Substitutions in a nanobody against a gp53-like domain-containing protein

The target is a gp53-like domain-containing protein from Phascolarctobacterium faecium.

Target sequence: MVYKQWGYGNSESTQTFPIKFTNSVIGIYGSKRAINYEYTFAATSITNTNFFMSTRNAEGNSRVIACNWLAIGQ

Starting nanobody, numbered sequentially along the chain: QVQLAETGGGLVQPGGARTLSCAASESVLKRFSMGWYRQAPGKPRELVAEITTSGTTVYGDSLKGRFTISRDNAANTVNLQMNNLAPEDTALYYCSALRVSDMYTTEYWGQGTQVTVSS

Predicted complex (target, then binder):
């Protein structure tokens, strides 16, 4: 069965799924909560319980930005 | 226009402690997320600590609980307590302020204060 989970949080930190996915995470999708042309959203270090939410520029420079995210998995 | 001034840098021995302070030219703490970022030579700027307008804190993964950010609204300052310093903490430390509106981000940076950890 496919489940959708979502959250709001600050990037450059681990986001925890409300409920553990029992099988695998299919994808994580997100957007910054404001217009910003420099820092790019990415989800990394994905497990069945959490992921690292990143917003970094092309040089790898970090910036904490509030983001919304959606996770789809089983 | 917000101006940010860092103080407290300098030479520290391994295992030592240091407090960095950031003074803002205007009362920004209500509407800005305030933070500390650091950049070592040849590396990208990395998050050290951020404290949001609601008081939520975010710490960089590499700090292992050794650093604490706090704000003093009356003094209009943001402080970073650094403990158990190691050579890997050697960097230029920048204070930042970020306002996020419904449309745009607006960010301000200080000039940076150098922290050097050496024996």
């Amino acid at each position: 069965m496919v489940y959708k989970q979502w959250g709001y949080g600050n990037s450059e930190s681990t986001q925890t799924f409300p409920i553990k996915f029992t099988n695998s995470v299919i994808g994580i999708y997100g957007s910054k909560r404001a217009i910003n042309y420099e820092y790019t959203f990415a989800a990394t270090s994905i497990t069945n319980t959490n992921f690292f939410m990143s917003t970094r520029n092309a040089e790898g420079n970090s910036r904490v930005i509030a983001c919304n995210w959606l996770a789809i998995g089983q | 226009q917000v101006q940010l001034a860092e103080t407290g840098g300098g030479l520290v021995q391994p295992g030592g402690a240091r407090t960095l302070s950031c003074a803002a030219s205007e009362s920004v703490l209500k509407r800005f997320s305030m933070g500390w970022y650091r950049q070592a030579p040849g590396k990208p700027r990395e998050l050290v600590a951020e404290i949001t307008t609601s008081g939520t804190t975010v710490y960089g993964d590499s700090l292992k609980g050794r650093f604490t950010i706090s704000r003093d609204n009356a003094a209009n300052t943001v402080n970073l307590q650094m403990n158990n310093l190691a050579p890997e903490d050697t960097a230029l430390y920048y204070c930042s302020a970020l306002r996020v509106s419904d449309m745009y981000t607006t960010e301000y940076w200080g000039q940076g204060t150098q922290v050097t950890v050496s024996s």

All structures and effects on binding are computed predictions, presumably reasonable but not measured.

1. The first variant carries R31Y/S96N/L98F/M103D. In the binder's CDR3, Ser96 hydrogen-bonds to target Arg63, Leu98 lies against it, and Met103 pairs backbones with target Ile35; Arg31 in CDR1 has no stable contact. Predicted binding is reduced, and the starting design is kept. Asn96 retains the hydrogen bond, Phe98 also reaches target Ile65, and Tyr31 gains nothing. Asp103 loses the backbone pairing, which may account for the decline.

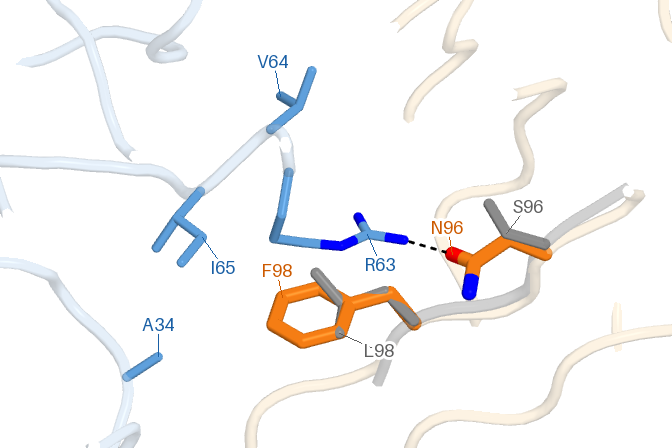
L98F and S96N near target Arg63 and Ile65, with old side chains in gray, new ones in orange and target residues in blue. Here and below, any dashes link polar atoms that lie close in one sampled model; the text follows the consensus of the predictions, so the two can differ.

2. E50D/T56Y/L98T/T105M alters CDR2 and CDR3. Glu50 forms a salt bridge with target Arg63 and touches Val64, Thr56 grazes target Asn10, Leu98 contacts Arg63, and Thr105 hydrogen-bonds to target Asn36 and the Ile35 backbone. The variant is predicted to boost binding and becomes the best design so far. Met105 keeps the backbone bond and spreads across target Asn36, Tyr39, Arg63 and Ile65, while binder Met103 and Glu107 gain packing on Ile35 and Tyr39, respectively. Tyr56 and Thr98 keep their predecessors' contacts. The added nonpolar contact plausibly outweighs the salt bridge that the shorter Asp50 gives up.

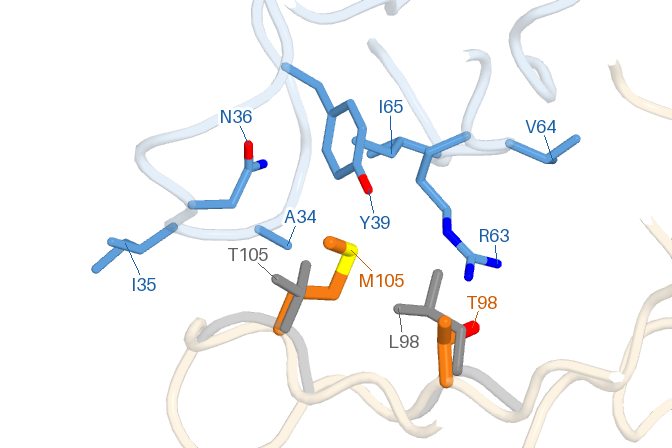
T105M and L98T with target Ile35, Asn36, Tyr39, Arg63 and Ile65.

3. Y56T/S96N/V100N/M103D replaces binder residues that touch target Asn10 (faintly), Arg63, Ala34 and Ile35, respectively. Predicted binding is greatly reduced. The variant has no reliable docked position, so its contacts cannot be read. A polar asparagine may be a poor partner for the methyl group of Ala34.

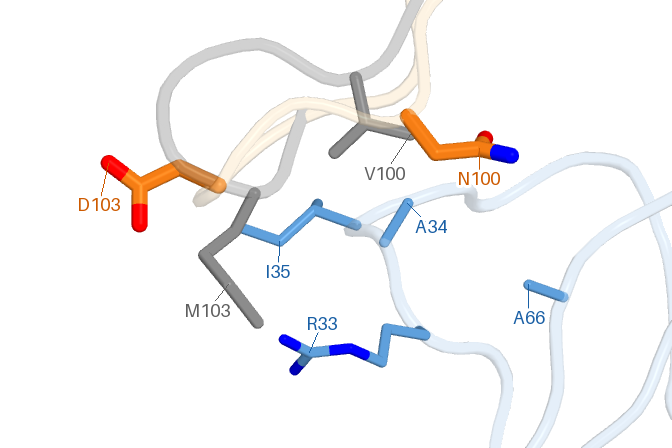
M103D and V100N beside target Ala34 and Ile35.

4. In D50V/Y56T/V100M, the outgoing Asp50 rests on target Val64, Tyr56 grazes Asn10, and Val100 sits against Ala34. The combination is predicted to diminish binding sharply. Met100 extends to target Arg33 and Ile65, and Thr98 trades packing on Arg63 for a hydrogen bond. However, the binder's framework Tyr37 loses its hydrogen bond to Arg63, and Met103 no longer packs against Ile35. The longer side chain at 100 may unsettle neighboring contacts.

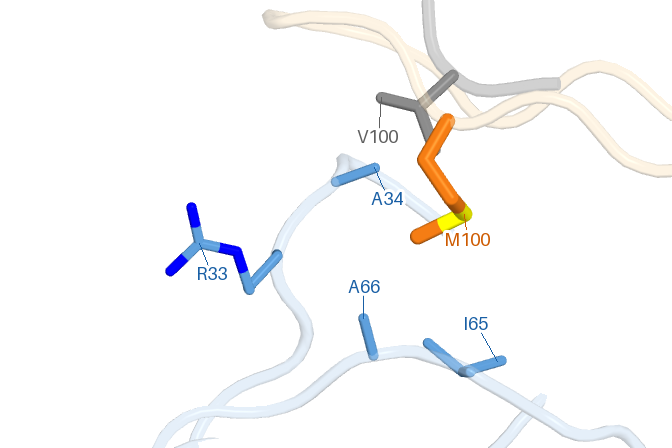
V100M among target Arg33, Ala34 and Ile65.

5. V58I/M103D/Y104S/M105D changes Val58, which contacts target Asn10, and the CDR3 stretch that lies along target Ile35, including the broadly packed Met105. Predicted binding is much reduced. Asp105 gains a salt bridge to Arg63 and a hydrogen bond to Asn36, but both backbone pairings with Ile35 disappear and Ser104 has no stable contact. Binder Tyr37 and Ser96 also lose their hydrogen bonds to Arg63. The new charge pair apparently cannot replace this network.

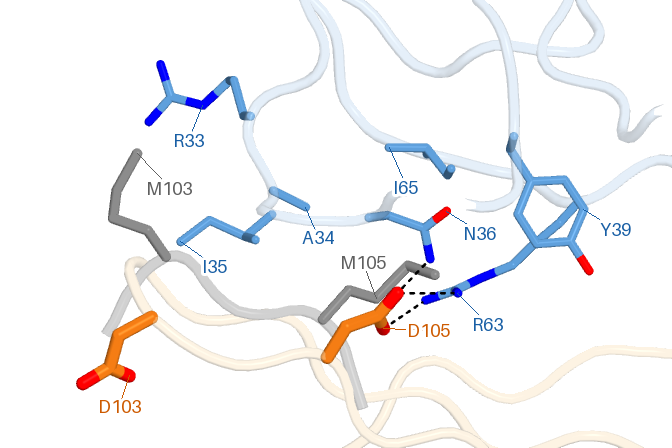
M105D and M103D near target Ile35, Asn36 and Arg63.

6. The next variant is T98D/Y104W/E107Y. Thr98 contacts target Arg63 and Tyr104 contacts Ile35, while Glu107, close to the like-charged target Glu38, forms a salt bridge with Arg63 and a hydrogen bond with Tyr39. Predicted binding is strongly reduced, and no dependable complex emerges. Tyrosine at 107 cannot supply the salt bridge, which is one possible cause.

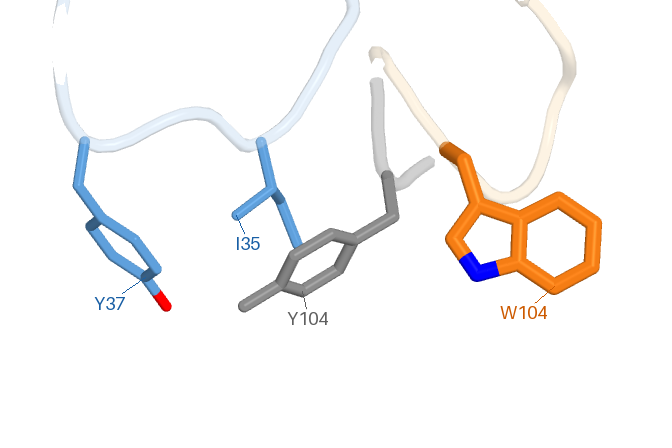
Y104W near target Ile35 and Tyr37, with the variant laid onto the earlier design's pose.

7. V58I/V100L/E107L enlarges the valines facing target Asn10 and Ala34 and replaces the glutamate linking target Tyr39 and Arg63. These substitutions are predicted to diminish binding markedly. The binder's placement is uncertain, but leucine at 107 would offer neither charge nor side-chain hydrogen bonds to a polar patch.

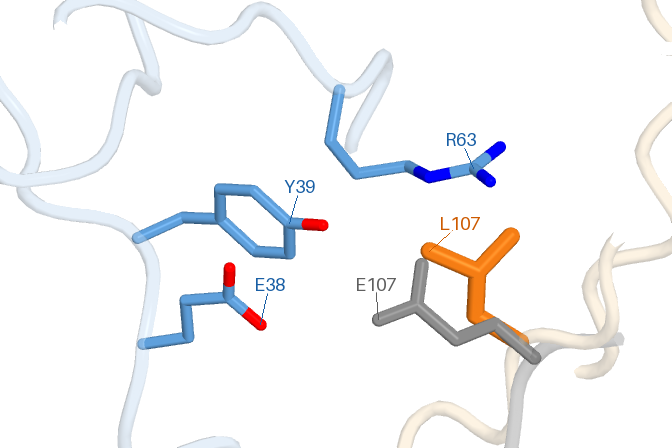
E107L near target Glu38, Tyr39 and Arg63, with the variant superposed on the earlier design's pose.

8. D50E/S96N/M103D/E107D involves Asp50 on target Val64, Met103 on Ile35, and the Arg63 partners Ser96 and Glu107. Predicted binding is greatly reduced. Glu50 recovers its salt bridge to Arg63, Thr98 adds a hydrogen bond there, and Asn96 and Asp103 preserve the existing contacts. The shorter Asp107 still pairs with Arg63 but no longer reaches target Tyr39. That loss may matter, although the contacts hardly explain so large a drop.

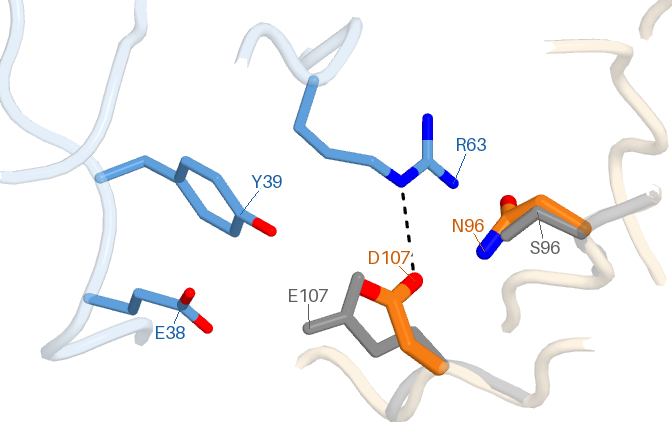
E107D and S96N with target Glu38, Tyr39 and Arg63.

9. In Y59L/S96Y/V100A/Y104I, Tyr59 of CDR2 only brushes target Glu12, whereas Ser96, Val100 and Tyr104 engage target Arg63, Ala34 and Ile35, respectively. The variant is predicted to diminish binding severely and docks with no certainty. A bulky ring at 96 could crowd Arg63, and alanine at 100 offers less surface for packing.

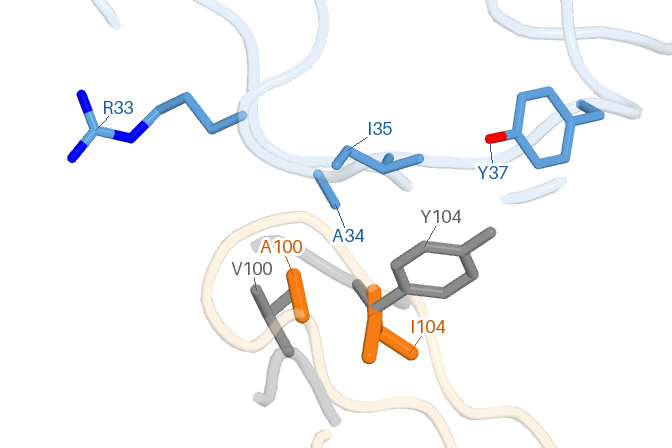
V100A and Y104I near target Ala34 and Ile35, with the variant overlaid on the earlier design's pose.

10. D50V/V58H/M105I replaces the CDR2 residues on target Val64 and Asn10, along with the methionine spanning target Asn36, Tyr39, Arg63 and Ile65. Predicted binding is far lower, and no trustworthy arrangement is found. Isoleucine branches close to the backbone and may fit differently from methionine, but the CDR2 changes could equally be responsible.

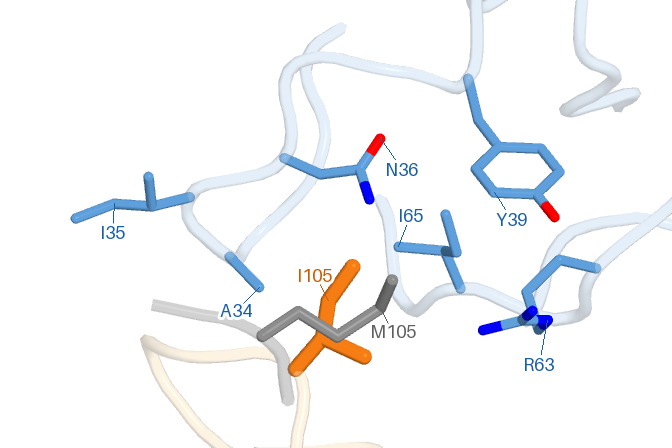
M105I near target Ile35, Asn36, Tyr39, Arg63 and Ile65.

11. M103R/Y104M/M105W/E107Q rewrites the CDR3 stretch along target Ile35 and the glutamate paired with Arg63. Predicted binding is heavily reduced, with the complex left undefined. Tryptophan may be too large for position 105, and glutamine keeps the length of Glu107 without its charge.

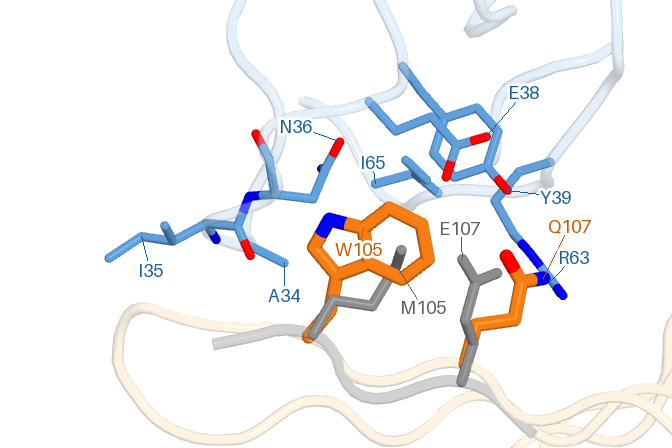
M105W and E107Q near target Ile35, Tyr39 and Arg63, with the variant placed on the earlier design's pose.

12. D50E/M103D/Y104A/M105D lengthens the residue on target Val64 and exchanges the large side chains along target Ile35 for small or acidic ones. It is predicted to diminish binding substantially and yields no reliable geometry. As in variant 5, stripping nonpolar surface from this whole stretch is a likely cause.

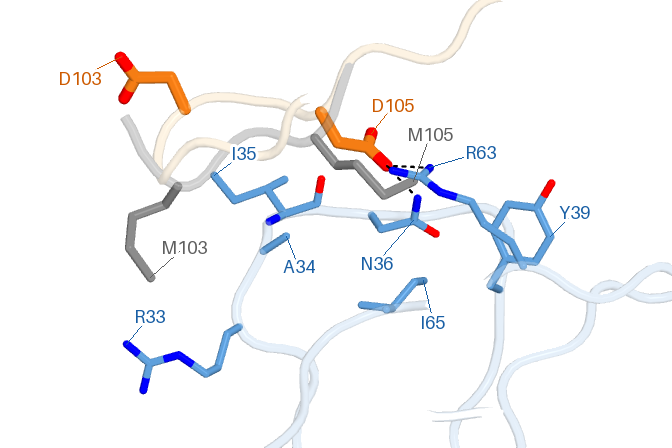
M105D and M103D beside target Ile35, Asn36 and Ile65.

13. Y56F/Y104H/E107R alters the tyrosine grazing target Asn10, the tyrosine against Ile35, and the glutamate bound to Tyr39 and Arg63. Predicted binding is sharply reduced, and the docking is too uncertain to interpret. Arginine at 107 could complement target Glu38, but repulsion from Arg63 may count for more.

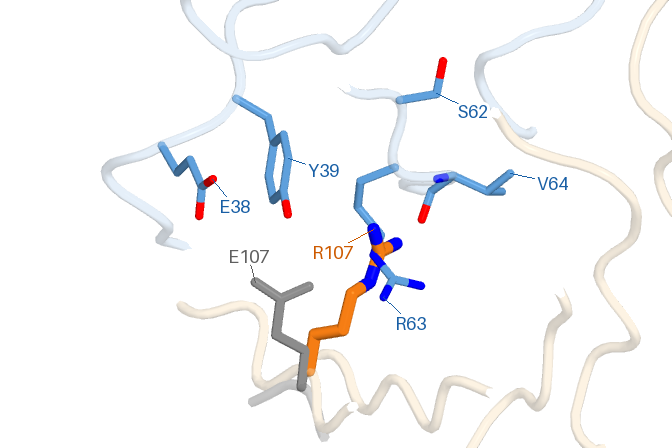
E107R near target Glu38, Tyr39 and Arg63, with the variant set onto the earlier design's pose.

14. Y56D/M103D/M105L changes the tyrosine at the edge of target Asn10 and both methionines that pair backbones with target Ile35. Predicted binding is improved, and this variant becomes the best design so far. Asp103 and Leu105 retain the backbone bonds, Asp103 still packs against Ile35, and Asp56 remains peripheral. Leu105 contacts target Asn36 and Ile65 but no longer Tyr39 or Arg63. The contacts do not explain the gain, though leucine, being less flexible than methionine, may settle more readily. M103D evidently can be accommodated, despite its presence in earlier unfavorable variants.

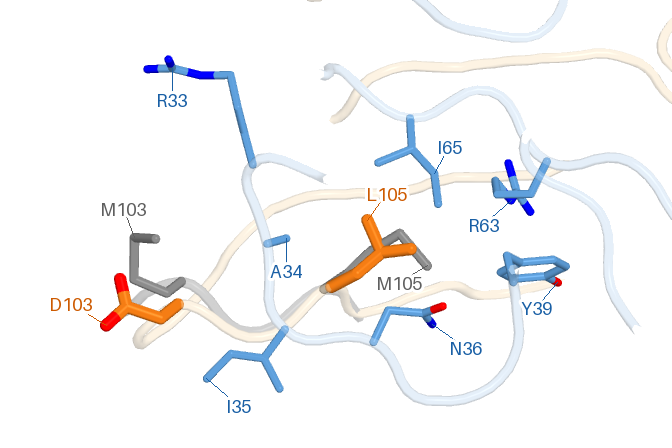
M105L and M103D with target Ile35, Asn36 and Ile65.

15. D56S/T98F/V100G/Y104F acts on residues touching target Asn10 (lightly), Arg63, Ala34 and Ile35, respectively. The set is predicted to diminish binding greatly. Phe98 adds contact with target Ile65, but Gly100 and Phe104 only skim the surface and Ser56 has no stable contact. Asp103 loses its packing on Ile35, and framework Arg45 loses a hydrogen bond to the target Ser62 backbone. CDR3 appears to sit more loosely, perhaps because glycine adds flexibility and has no side chain to pack.

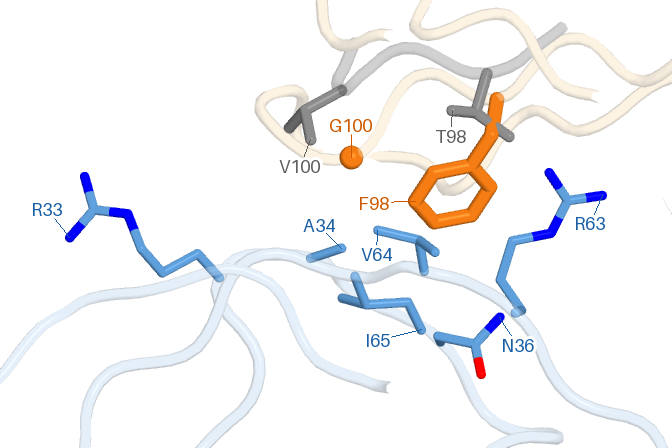
T98F and V100G near target Ala34, Arg63 and Ile65.

16. In S96D/V100W/Y104K, Ser96 is a hydrogen-bond partner of target Arg63, and Val100 and Tyr104 cover target Ala34 and Ile35. Predicted binding is much reduced. Asp96 forms a salt bridge with Arg63 and Trp100 reaches target Arg33 and Ile65, but Lys104 makes only glancing contact. Leu105 loses its backbone bond to Ile35 and its packing on Asn36, and Glu107 loses its hydrogen bond to Tyr39. The bulky tryptophan or the loss of the tyrosine ring may shift the loop.

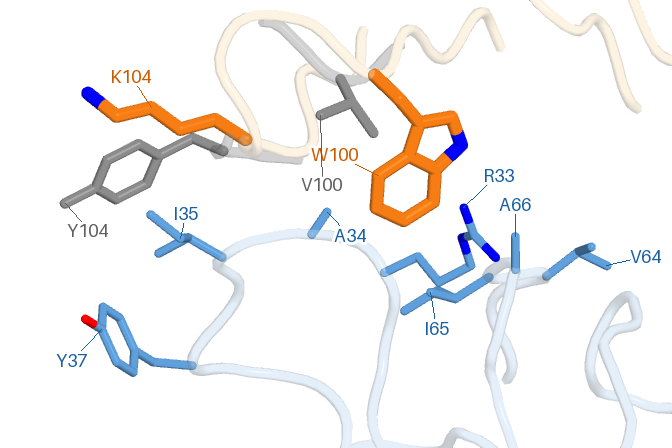
V100W and Y104K near target Arg33, Ala34, Ile35 and Ile65.

17. D50E/S96N/V100D/L105D replaces Asp50 on target Val64, Ser96 on Arg63, Val100 on Ala34, and Leu105 on Ile35, Asn36 and Ile65. Predicted binding is strongly reduced. Asp105 keeps the backbone bond and gains polar bonds to Asn36 and Arg63, but leaves Ile65. Asn96 and Asp100 make only marginal contact, Glu50 forms no salt bridge, and binder Tyr37 loses its hydrogen bond to Arg63. Carboxylates seem poorly suited to the nonpolar surface of Ala34 and Ile65.

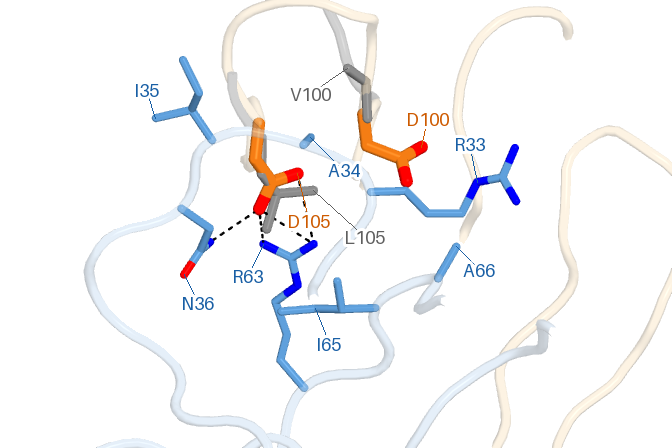
L105D and V100D among target Ala34, Asn36, Arg63 and Ile65.

18. T52V/S96G/D103S/E107P changes Thr52, a CDR2 residue that brushes target Asn10, together with Asp103 on Ile35 and the Arg63 partners Ser96 and Glu107. The variant is predicted to diminish binding steeply. Val52 packs against Asn10 and Ser103 preserves the Ile35 contacts, but Gly96 scarcely reaches Arg63 and Pro107 has no stable contact. Binder Tyr37 and Arg45 also lose hydrogen bonds. New hydrogen bonds from Ala97 and Thr98 to Arg63 apparently do not make up for the dismantled polar network.

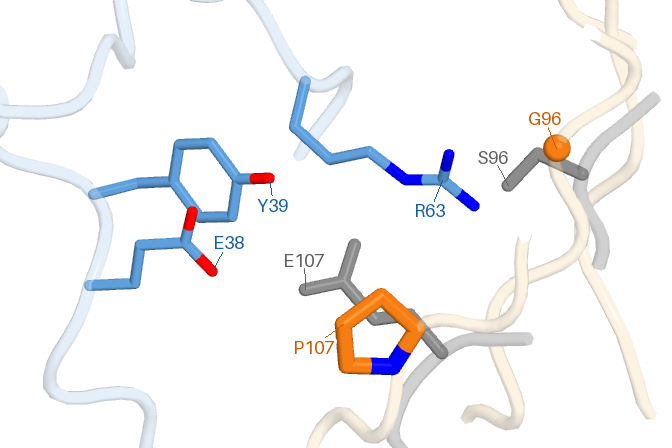
E107P and S96G near target Glu38, Tyr39 and Arg63.

The best design overall is variant 14, which differs from the start by E50D/T56D/L98T/M103D/T105L. Its predicted binding is greatly improved over the start, and its interface is modelled with confidence.

Final sequence: QVQLAETGGGLVQPGGARTLSCAASESVLKRFSMGWYRQAPGKPRELVADITTSGDTVYGDSLKGRFTISRDNAANTVNLQMNNLAPEDTALYYCSATRVSDDYLTEYWGQGTQVTVSS

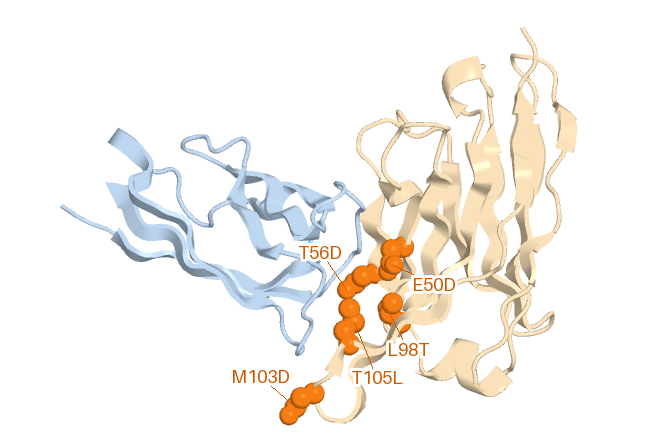
The whole final complex, with the target in pale blue, the binder in pale orange and side chains that differ from the start as orange spheres.

The predictions favor a binder that holds two loop regions of this target, although no substitution was tested alone and each preference is an inference. The first centers on target Arg63. It takes hydrogen bonds from binder Tyr37 and Ser96, packing from Thr98 and Trp109, and a salt bridge from Glu107, which is long enough to reach target Tyr39 as well. Alongside, framework Arg45 hydrogen-bonds to target Tyr39, Asn61 and Ser62, and binder Leu47, Asp50 and Val58 cover target Val64.

The second region is target Ala34 to Asn36, with nearby Ile65. Here the predictions favor backbone pairing of binder positions 103 and 105 with Ile35, a compact valine at 100, tyrosine at 104, and a medium-sized nonpolar residue such as leucine or methionine at 105. Position 103 accepts methionine or aspartate, and the peripheral position 56 accepts tyrosine or aspartate.

The predictions disfavor replacing Ser96, Val100, Tyr104 or Glu107, since every variant that does so has reduced predicted binding. They also disfavor aspartate at 105 and pursuing extra salt bridges to Arg63 at the expense of the existing packing and hydrogen bonds.